The binder covered a patch of 18S rRNA (guanine-N(7))-methyltransferase made of an exposed strand edge, a neighbouring helix and a loop, where hydrophobic side chains lay among charged ones.

Target sequence: MAGSGRRPEHRGPPELFYDETEARKYTQNSRVVEIQSQMSERAVELLGLPQDRPCLLLDVGCGSGLSGDYISEEGHYWIGMDISPAMLDVAVEREVEGDLLLADVGDGIPFRPGMFDGCISISAVQWLCNADKKSHSPPKRLYRFFSTLYTALARGSRAVLQLYPENSEQLELITAQAMRAGFTGGMVVDYPNSTKAKKFFLCLFVGASGTLPKGLGTECADGEEVHQAKFTNERTRFRNAKGKSVKKSRDWILEKKERRRRQGKEVRADTKYTGRKRRPRF

Starting minibinder: MKYRYRVKLTVKGPDGSEVPVAVFFLNAESEEEAVELALERLAGVEESDVVHASARARRRVREARR

In silico complex, binder last:
């Protein structure tokens, strides 16, 4: 782990931050892998996905696929976006299951409306707060990102963005553009009293508001100030999106059980309902 | 047999210039399928607007982990 203390987004443009050697070194770091896995697990938990079917997730700033590995382990599908050719080359070498798009998310999310059941992003969106090129305007790039993300997400779904906010102004900029694009939601802060363990998750909802869960390590009494921010911009009723929700599939449940067996995790024994009519796979 | 394809798409811009619009890495059984899959996902890109499409196999896909 580099000990410089300077934030990576301040050391140069993100597409130049990694060459292929640095991307491999980053990906092979066991401490980095552990931290990314923990944050990915928490981000997916905060998405509140249905437990009875596979989902399609967008992974913004997917890098070499560490967060995507967790998504795949949980039996979900994903498409990753990253601006770094070197990181995506490592992801391809690592044979990650998700599809990958080389793109600058500040130019927008270029996917069809309603395509994703959710979005996660681990330590990536704060890069949009920097004007790395003369033509970049952070508020415009953030708005482009959030507005196109809002469109690409299915109604009722969520985005969870893990952030390292530099200051309150940066956080206000990010949340203002998310609200402008139509999101509601708030900030979940895990372990707010620990500088080492503290993690910020911006939880955004498309459509009807969800209830924000409490952050981990916030064992506060009723009425005590909790370091979680909420914002609400109630949107008018949306029509239900048609067509992409996959009904509960027994085949998907069986596949998830088999994945867990391969990983050495406990699974429930098969029942007489295991093996009922299979749904077609994609 | 599936391969991991690197798919590059370029369209004609409004000023007549050629504009790269996507570089995808995705699994497909052929170059033609890889290009089709990429186009199906992108908003606002029609096949008729594409001036160049290339798909180059990177790796044979191992059977998916379960």
């Amino acid at each position: 782990m580099a000990g410089s203390g300077r934030r990576p987004e301040h050391r140069g443009p993100p597409e130049l931050f990694y060459d292929e050697t640095e991307a491999r070194k980053y990906t092979q770091n066991s401490r980095v892998v552990e931290i990314q896995s923990q944050m990915s697990e928490r981000a997916v938990e905060l998405l509140g996905l249905p437990q009875d079917r596979p989902c399609l997730l967008l992974d913004v700033g997917c890098g070499s696929g560490l967060s995507g590995d967790y998504i795949s382990e949980e039996g979900h599908y994903w498409i990753g976006m990253d601006i770094s050719p070197a990181m995506l080359d490592v992801a391809v070498e690592r044979e990650v299951e998700g599809d990958l798009l080389l793109a600058d998310v500040g130019d927008g999310i270029p996917f069809r409306p309603g395509m994703f059941d959710g979005c996660i992003s681990i330590s990536a969106v704060q890069w949009l707060c920097n004007a790395d090129k003369k033509s970049h305007s952070p508020p415009k790039r953030l708005y482009r990102f959030f507005s196109t993300l809002y469109t690409a997400l299915a109604r009722g779904s969520r985005a969870v963005l893990q952030l390292y906010p530099e200051n309150s102004e940066q956080l206000e900029l990010i949340t203002a553009q998310a609200m402008r694009a139509g999101f509601t939601g708030g900030m979940v802060v895990d372990y707010p009293n620990s500088t080492k363990a503290k993690k910020f998750f911006l939880c955004l909802f498309v459509g009807a508001s969800g209830t924000l869960p409490k952050g981990l390590g916030t064992e506060c009494a009723d009425g005590e100030e909790v370091h979680q921010a909420k914002f609400t911009n109630e949107r008018t009723r949306f029509r239900n999106a048609k067509g992409k929700s996959v009904k509960k599939s027994r085949d998907w449940i069986l596949e998830k059980k088999e994945r867990r067996r391969r990983q050495g995790k406990e699974v429930r024994a098969d029942t007489k309902y295991t093996g009922r009519k299979r749904r077609p796979r994609f | 047999m599936k391969y991991r394809y690197r798919v590059k798409l370029t369209v004609k811009g409004p000023d007549g210039s050629e504009v790269p619009v996507a570089v995808f890495f995705l699994n497909a059984e052929s170059e033609e399928e890889a290009v089709e899959l990429a186009l199906e996902r992108l908003a606002g890109v029609e096949e008729s607007d594409v001036v160049h499409a290339s798909a180059r196999a990177r790796r044979r896909v191992r059977e998916a982990r379960r």

All structures and outcomes here were predicted by computation, not measured.

At the start, the binder's second strand paired with target Leu100 and Leu102 through backbone hydrogen bonds. The end of its helix and the following loop bonded to target Pro110 and Arg112.

## Variant 1

The combination p.Arg4Glu + p.Phe24Glu + p.Glu40Leu was expected to reduce affinity sharply. Binder Arg4 had formed a salt bridge with target Asp99, Phe24 had rested against target Leu100, Leu101 and Phe111, and Glu40 had bonded to target Arg112 through its backbone. No reliable complex emerged, plausibly because one new carboxylate faced an acid and the other a hydrophobic patch.

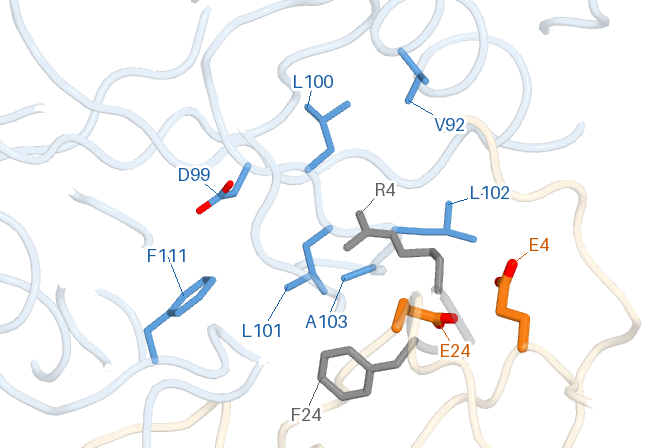
Substitutions p.Phe24Glu and p.Arg4Glu near target Asp99, Leu101 and Phe111, with old side chains gray, new ones orange and target residues blue. Each close-up shows one of several predicted models, with close polar atoms joined by dashes; the discussion ignores those that don't recur across predictions.

## Variant 2

A large drop in affinity was expected from p.Ala22Met + p.Phe25Lys + p.Leu42Ala. Binder Ala22 had only grazed target Leu101, but Phe25 had nestled against target Leu88, Val92 and Leu100, and Leu42 against target Pro110. The binder could no longer be placed with confidence. Burying lysine's charge and shortening residue 42 may both have contributed.

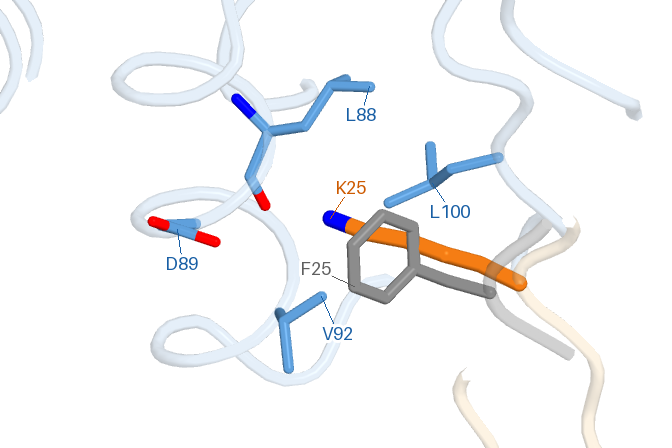
Substitution p.Phe25Lys, laid onto the earlier pose, with target Leu88, Val92 and Leu100.

## Variant 3

Together, p.Glu40Gln + p.Arg41Asn were expected to reduce affinity. Both binder positions kept their backbone bonds to target Arg112, and Asn41 still touched target Phe111 and Met115. However, it lost arginine's packing against target Ile79 and salt bridge to Asp99, suggesting that this site suited a longer side chain.

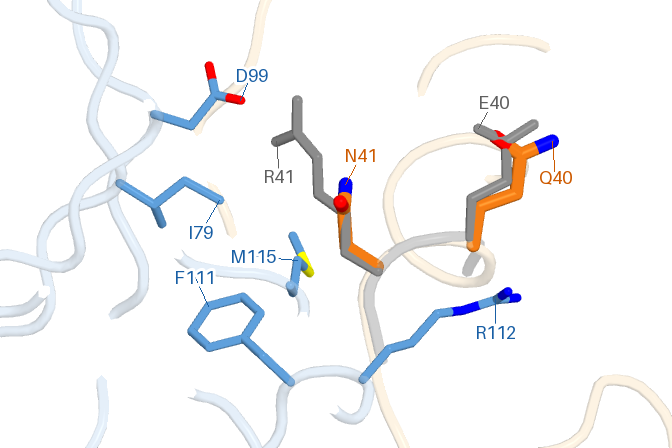
Substitutions p.Arg41Asn and p.Glu40Gln with target Ile79, Asp99, Phe111, Arg112 and Met115.

## Variant 4

With p.Phe25Trp + p.Ala43Phe + p.Ala64Tyr, expected affinity was essentially unchanged. In a shifted pose, binder Trp25 kept phenylalanine's contacts and added target Leu102, Phe43 lay against target Phe111, Arg112 and Pro113, and Tyr64 stayed peripheral. The larger rings apparently fitted without net benefit, and the starting design remained the running best.

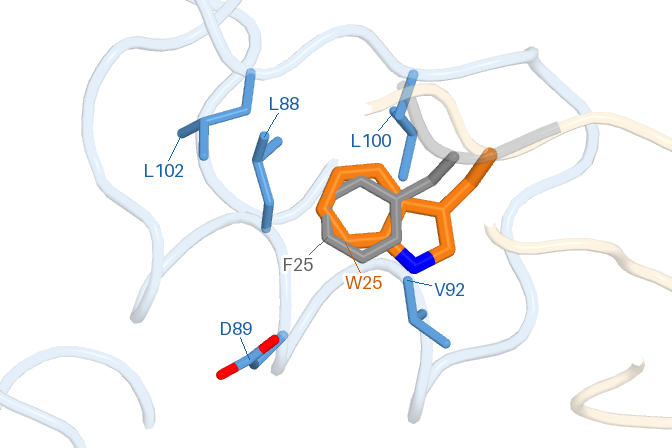
Substitution p.Phe25Trp with target Leu88, Val92, Leu100 and Leu102.

## Variant 5

The set p.Phe24Gln + p.Leu42Val + p.Arg59Tyr was expected to reduce affinity greatly. No dependable pose remained. Binder Arg59 had scarcely met the target, so likelier causes were the polar glutamine facing target Leu101 and Phe111, or the shorter valine beside target Pro110.

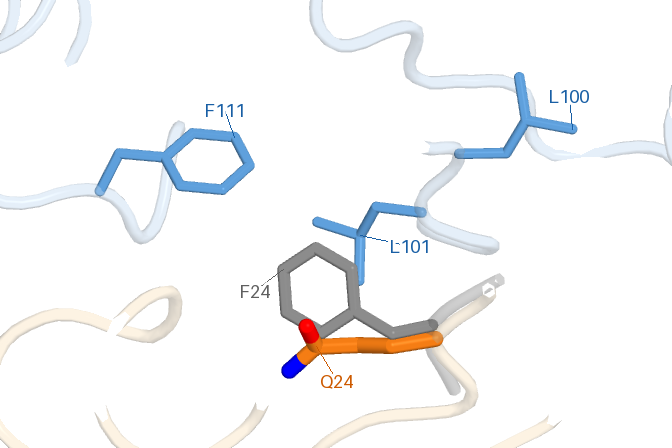
Substitution p.Phe24Gln, laid onto the earlier pose, with target Leu100, Leu101 and Phe111.

## Variant 6

Affinity was expected to fall steeply with p.Phe25Lys + p.Arg62Tyr. Binder Arg62 had lain against target Glu95, and the new binding mode was unresolved. Lys25 had now appeared in two such variants with different partners, which suggested, without isolating it, that the pocket formed by target Leu88, Val92 and Leu100 disfavoured charge.

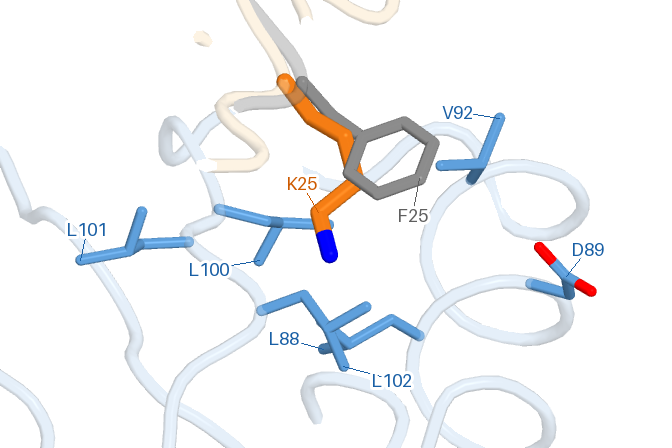
Substitution p.Phe25Lys, superimposed on the earlier pose, with target Leu88, Val92, Leu100 and Leu102.

## Variant 7

For p.Ala22Lys + p.Leu42Gln + p.Ala43Leu, the expectation was much lower affinity. The prediction found no convincing placement. Binder Ala43 had bonded to the backbone of target Pro110, but bulk there had been tolerated in variant 4. Suspicion therefore fell more on polar Gln42 beside that proline, or on charged Lys22 near target Leu101.

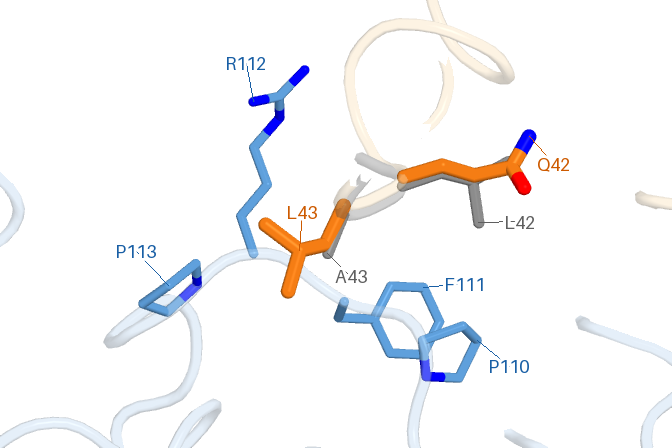
Substitutions p.Ala43Leu and p.Leu42Gln, laid onto the earlier pose, with target Pro110, Phe111 and Arg112.

## Variant 8

The trio p.Lys2Ile + p.Leu26Ile + p.Leu39Tyr was expected to enhance affinity and became the running best. Binder Ile26 touched target Asp99 as leucine had, while Ile2 and Tyr39 made no lasting contact. As the pose shifted, binder Arg4 gave up its salt bridge and packed against target Val92, and binder Asn27 gained a backbone bond to Asp99. The substituted residues' contacts did not explain the gain, though β-branched isoleucine may have steadied the pairing strand.

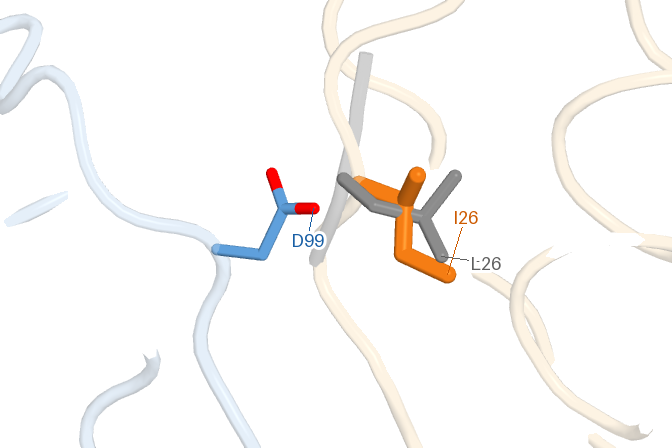
Substitution p.Leu26Ile with target Asp99.

## Variant 9

Added to the new running best, p.Arg60Met + p.Arg62Lys + p.Glu63Ile were expected to reduce affinity. None of these binder positions held a stable contact before or after. The pose moved and binder Phe25 lost target Leu88, but other contacts formed, leaving the cause unclear.

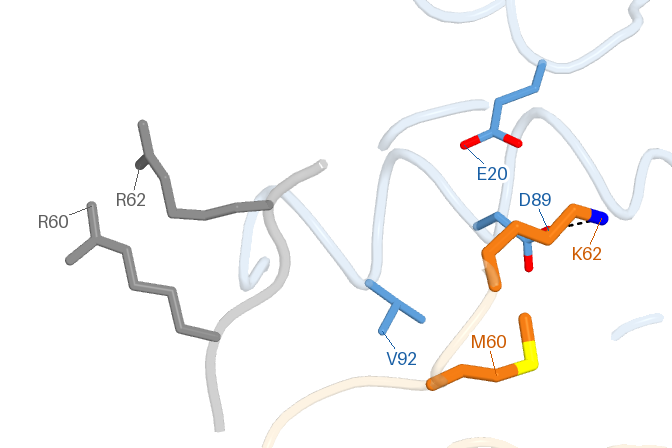
Substitutions p.Arg62Lys and p.Arg60Met, with the old binder laid onto the new pose, and target Glu20, Asp89 and Val92.

## Variant 10

Lower affinity was expected for p.Arg4Trp + p.Arg58Asp. Binder Trp4 packed against target Val92, Val96 and Leu100 but lacked arginine's hydrogen bonds to the backbone of target Val96 and Gly98. Binder Arg58 had been marginally in touch with target Asp89, so aspartate there may have introduced repulsion.

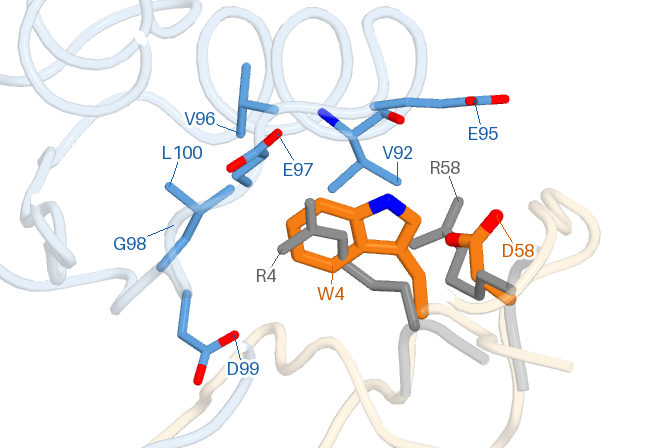
Substitutions p.Arg4Trp and p.Arg58Asp with target Val92, Val96, Gly98 and Leu100.

## Variant 11

The pair p.Arg4His + p.Val61Lys was expected to leave affinity about level and was not carried forward. Binder His4 preserved the contact with target Val92 and the bonds to Val96 and Gly98, apparently standing in for arginine. Binder Lys61 merely brushed target Glu93.

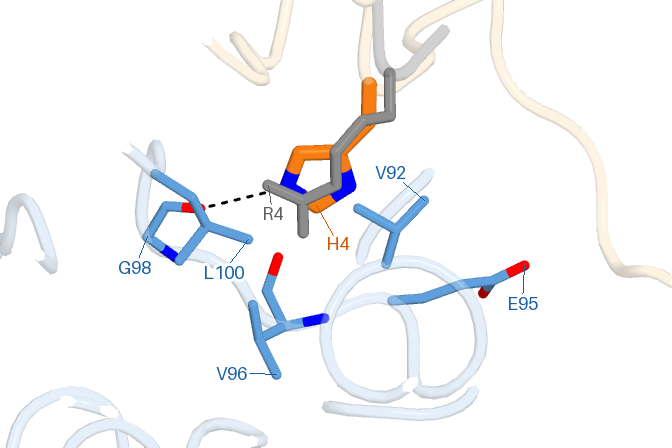
Substitution p.Arg4His, with the old binder laid onto the new pose, and target Val92, Val96 and Gly98.

## Variant 12

Little change in affinity was expected from p.Arg4Ala + p.Glu36Asp + p.Arg65Tyr, and the running best stood. Binder Ala4 lost arginine's hydrogen bonds, while Asp36 and Tyr65 stayed clear of the target. New interactions, including a salt bridge from binder Arg58 to target Asp89, may have compensated. Since Arg4's bonds seemed dispensable, their loss alone probably did not explain variant 10.

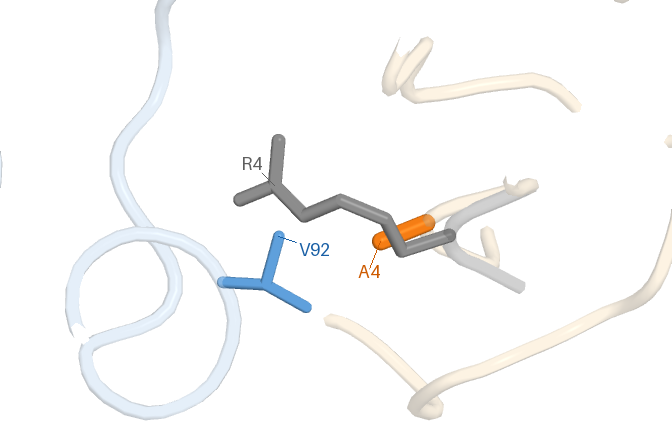
Substitution p.Arg4Ala, with the old binder laid onto the new pose, and target Val92.

## Variant 13

The substitutions p.Arg41Trp + p.Leu42Tyr were expected to enhance affinity, and this design became the running best. Binder Trp41 surrendered the salt bridge to target Asp99 but kept arginine's packing and backbone bond, and also reached target Trp252 and Lys256. Binder Tyr42 stayed against target Pro110 and added a backbone bond to Arg112. In the shifted pose, binder Ile2 met target Ile253 and binder Arg4 regained its bridge to Asp99. The broad indole may have linked the main patch to the target helix bearing Trp252, although neither substitution was tested alone.

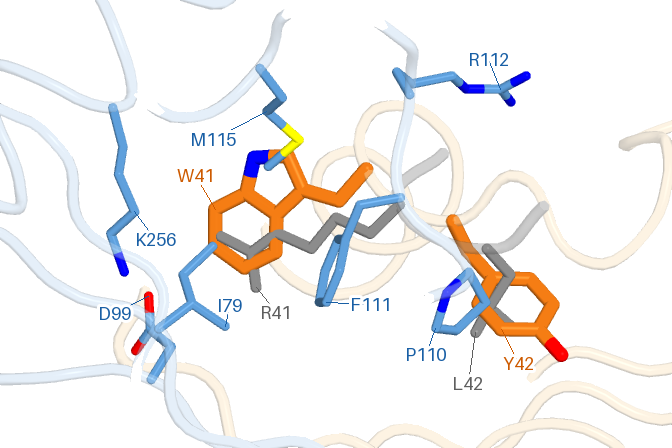
Substitutions p.Arg41Trp and p.Leu42Tyr, with the old binder laid onto the new pose, and target Ile79, Pro110, Phe111, Met115 and Lys256.

## Variant 14

Expected affinity held roughly steady with p.Glu29Arg + p.Ala43Ser, which were not retained. Binder Ser43 added hydrogen bonds to the backbone of target Pro110 and Phe111. Binder Arg29, however, lost glutamate's packing against target Ile253 and salt bridge to Lys257, so gains and losses may have cancelled.

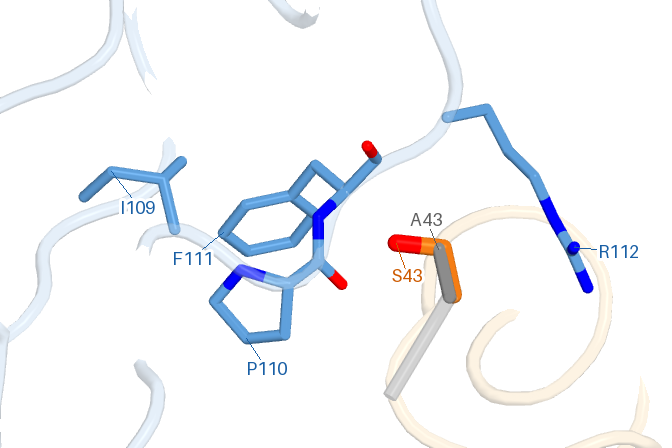
Substitution p.Ala43Ser with target Pro110, Phe111 and Arg112.

## What the target wants

The best design overall was variant 13, carrying p.Lys2Ile + p.Leu26Ile + p.Leu39Tyr + p.Arg41Trp + p.Leu42Tyr, with a confidently modelled interface and higher predicted affinity than the start.

Final sequence: MIYRYRVKLTVKGPDGSEVPVAVFFINAESEEEAVELAYEWYAGVEESDVVHASARARRRVREARR

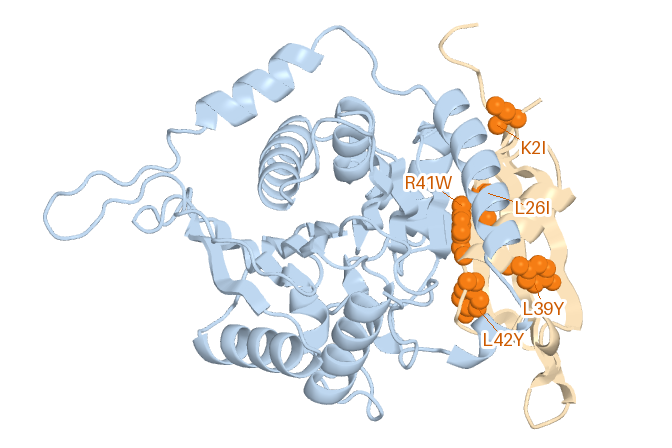
The final complex, with the target pale blue, the binder pale orange and side chains that differ from the start as orange spheres.

The predictions favoured a binder strand paired with target Leu100 and Leu102 and carrying aromatic side chains at 24 and 25. They also favoured large residues at binder 41 and 42, ideally tryptophan and tyrosine together, with backbone bonds to target Pro110 and Arg112. At the rim, binder glutamates 33, 36 and 40 met target Lys257 or Arg260, while arginines 58, 59 and 62 met target Asp89 or Glu95. Binder positions 4 and 43 accepted several side chains.

The changes to avoid, all inferred from combined substitutions, were polar or charged residues at binder 24 and 25, shorter side chains at 41 and 42, and acids at 4 or 58 facing the target's own acids.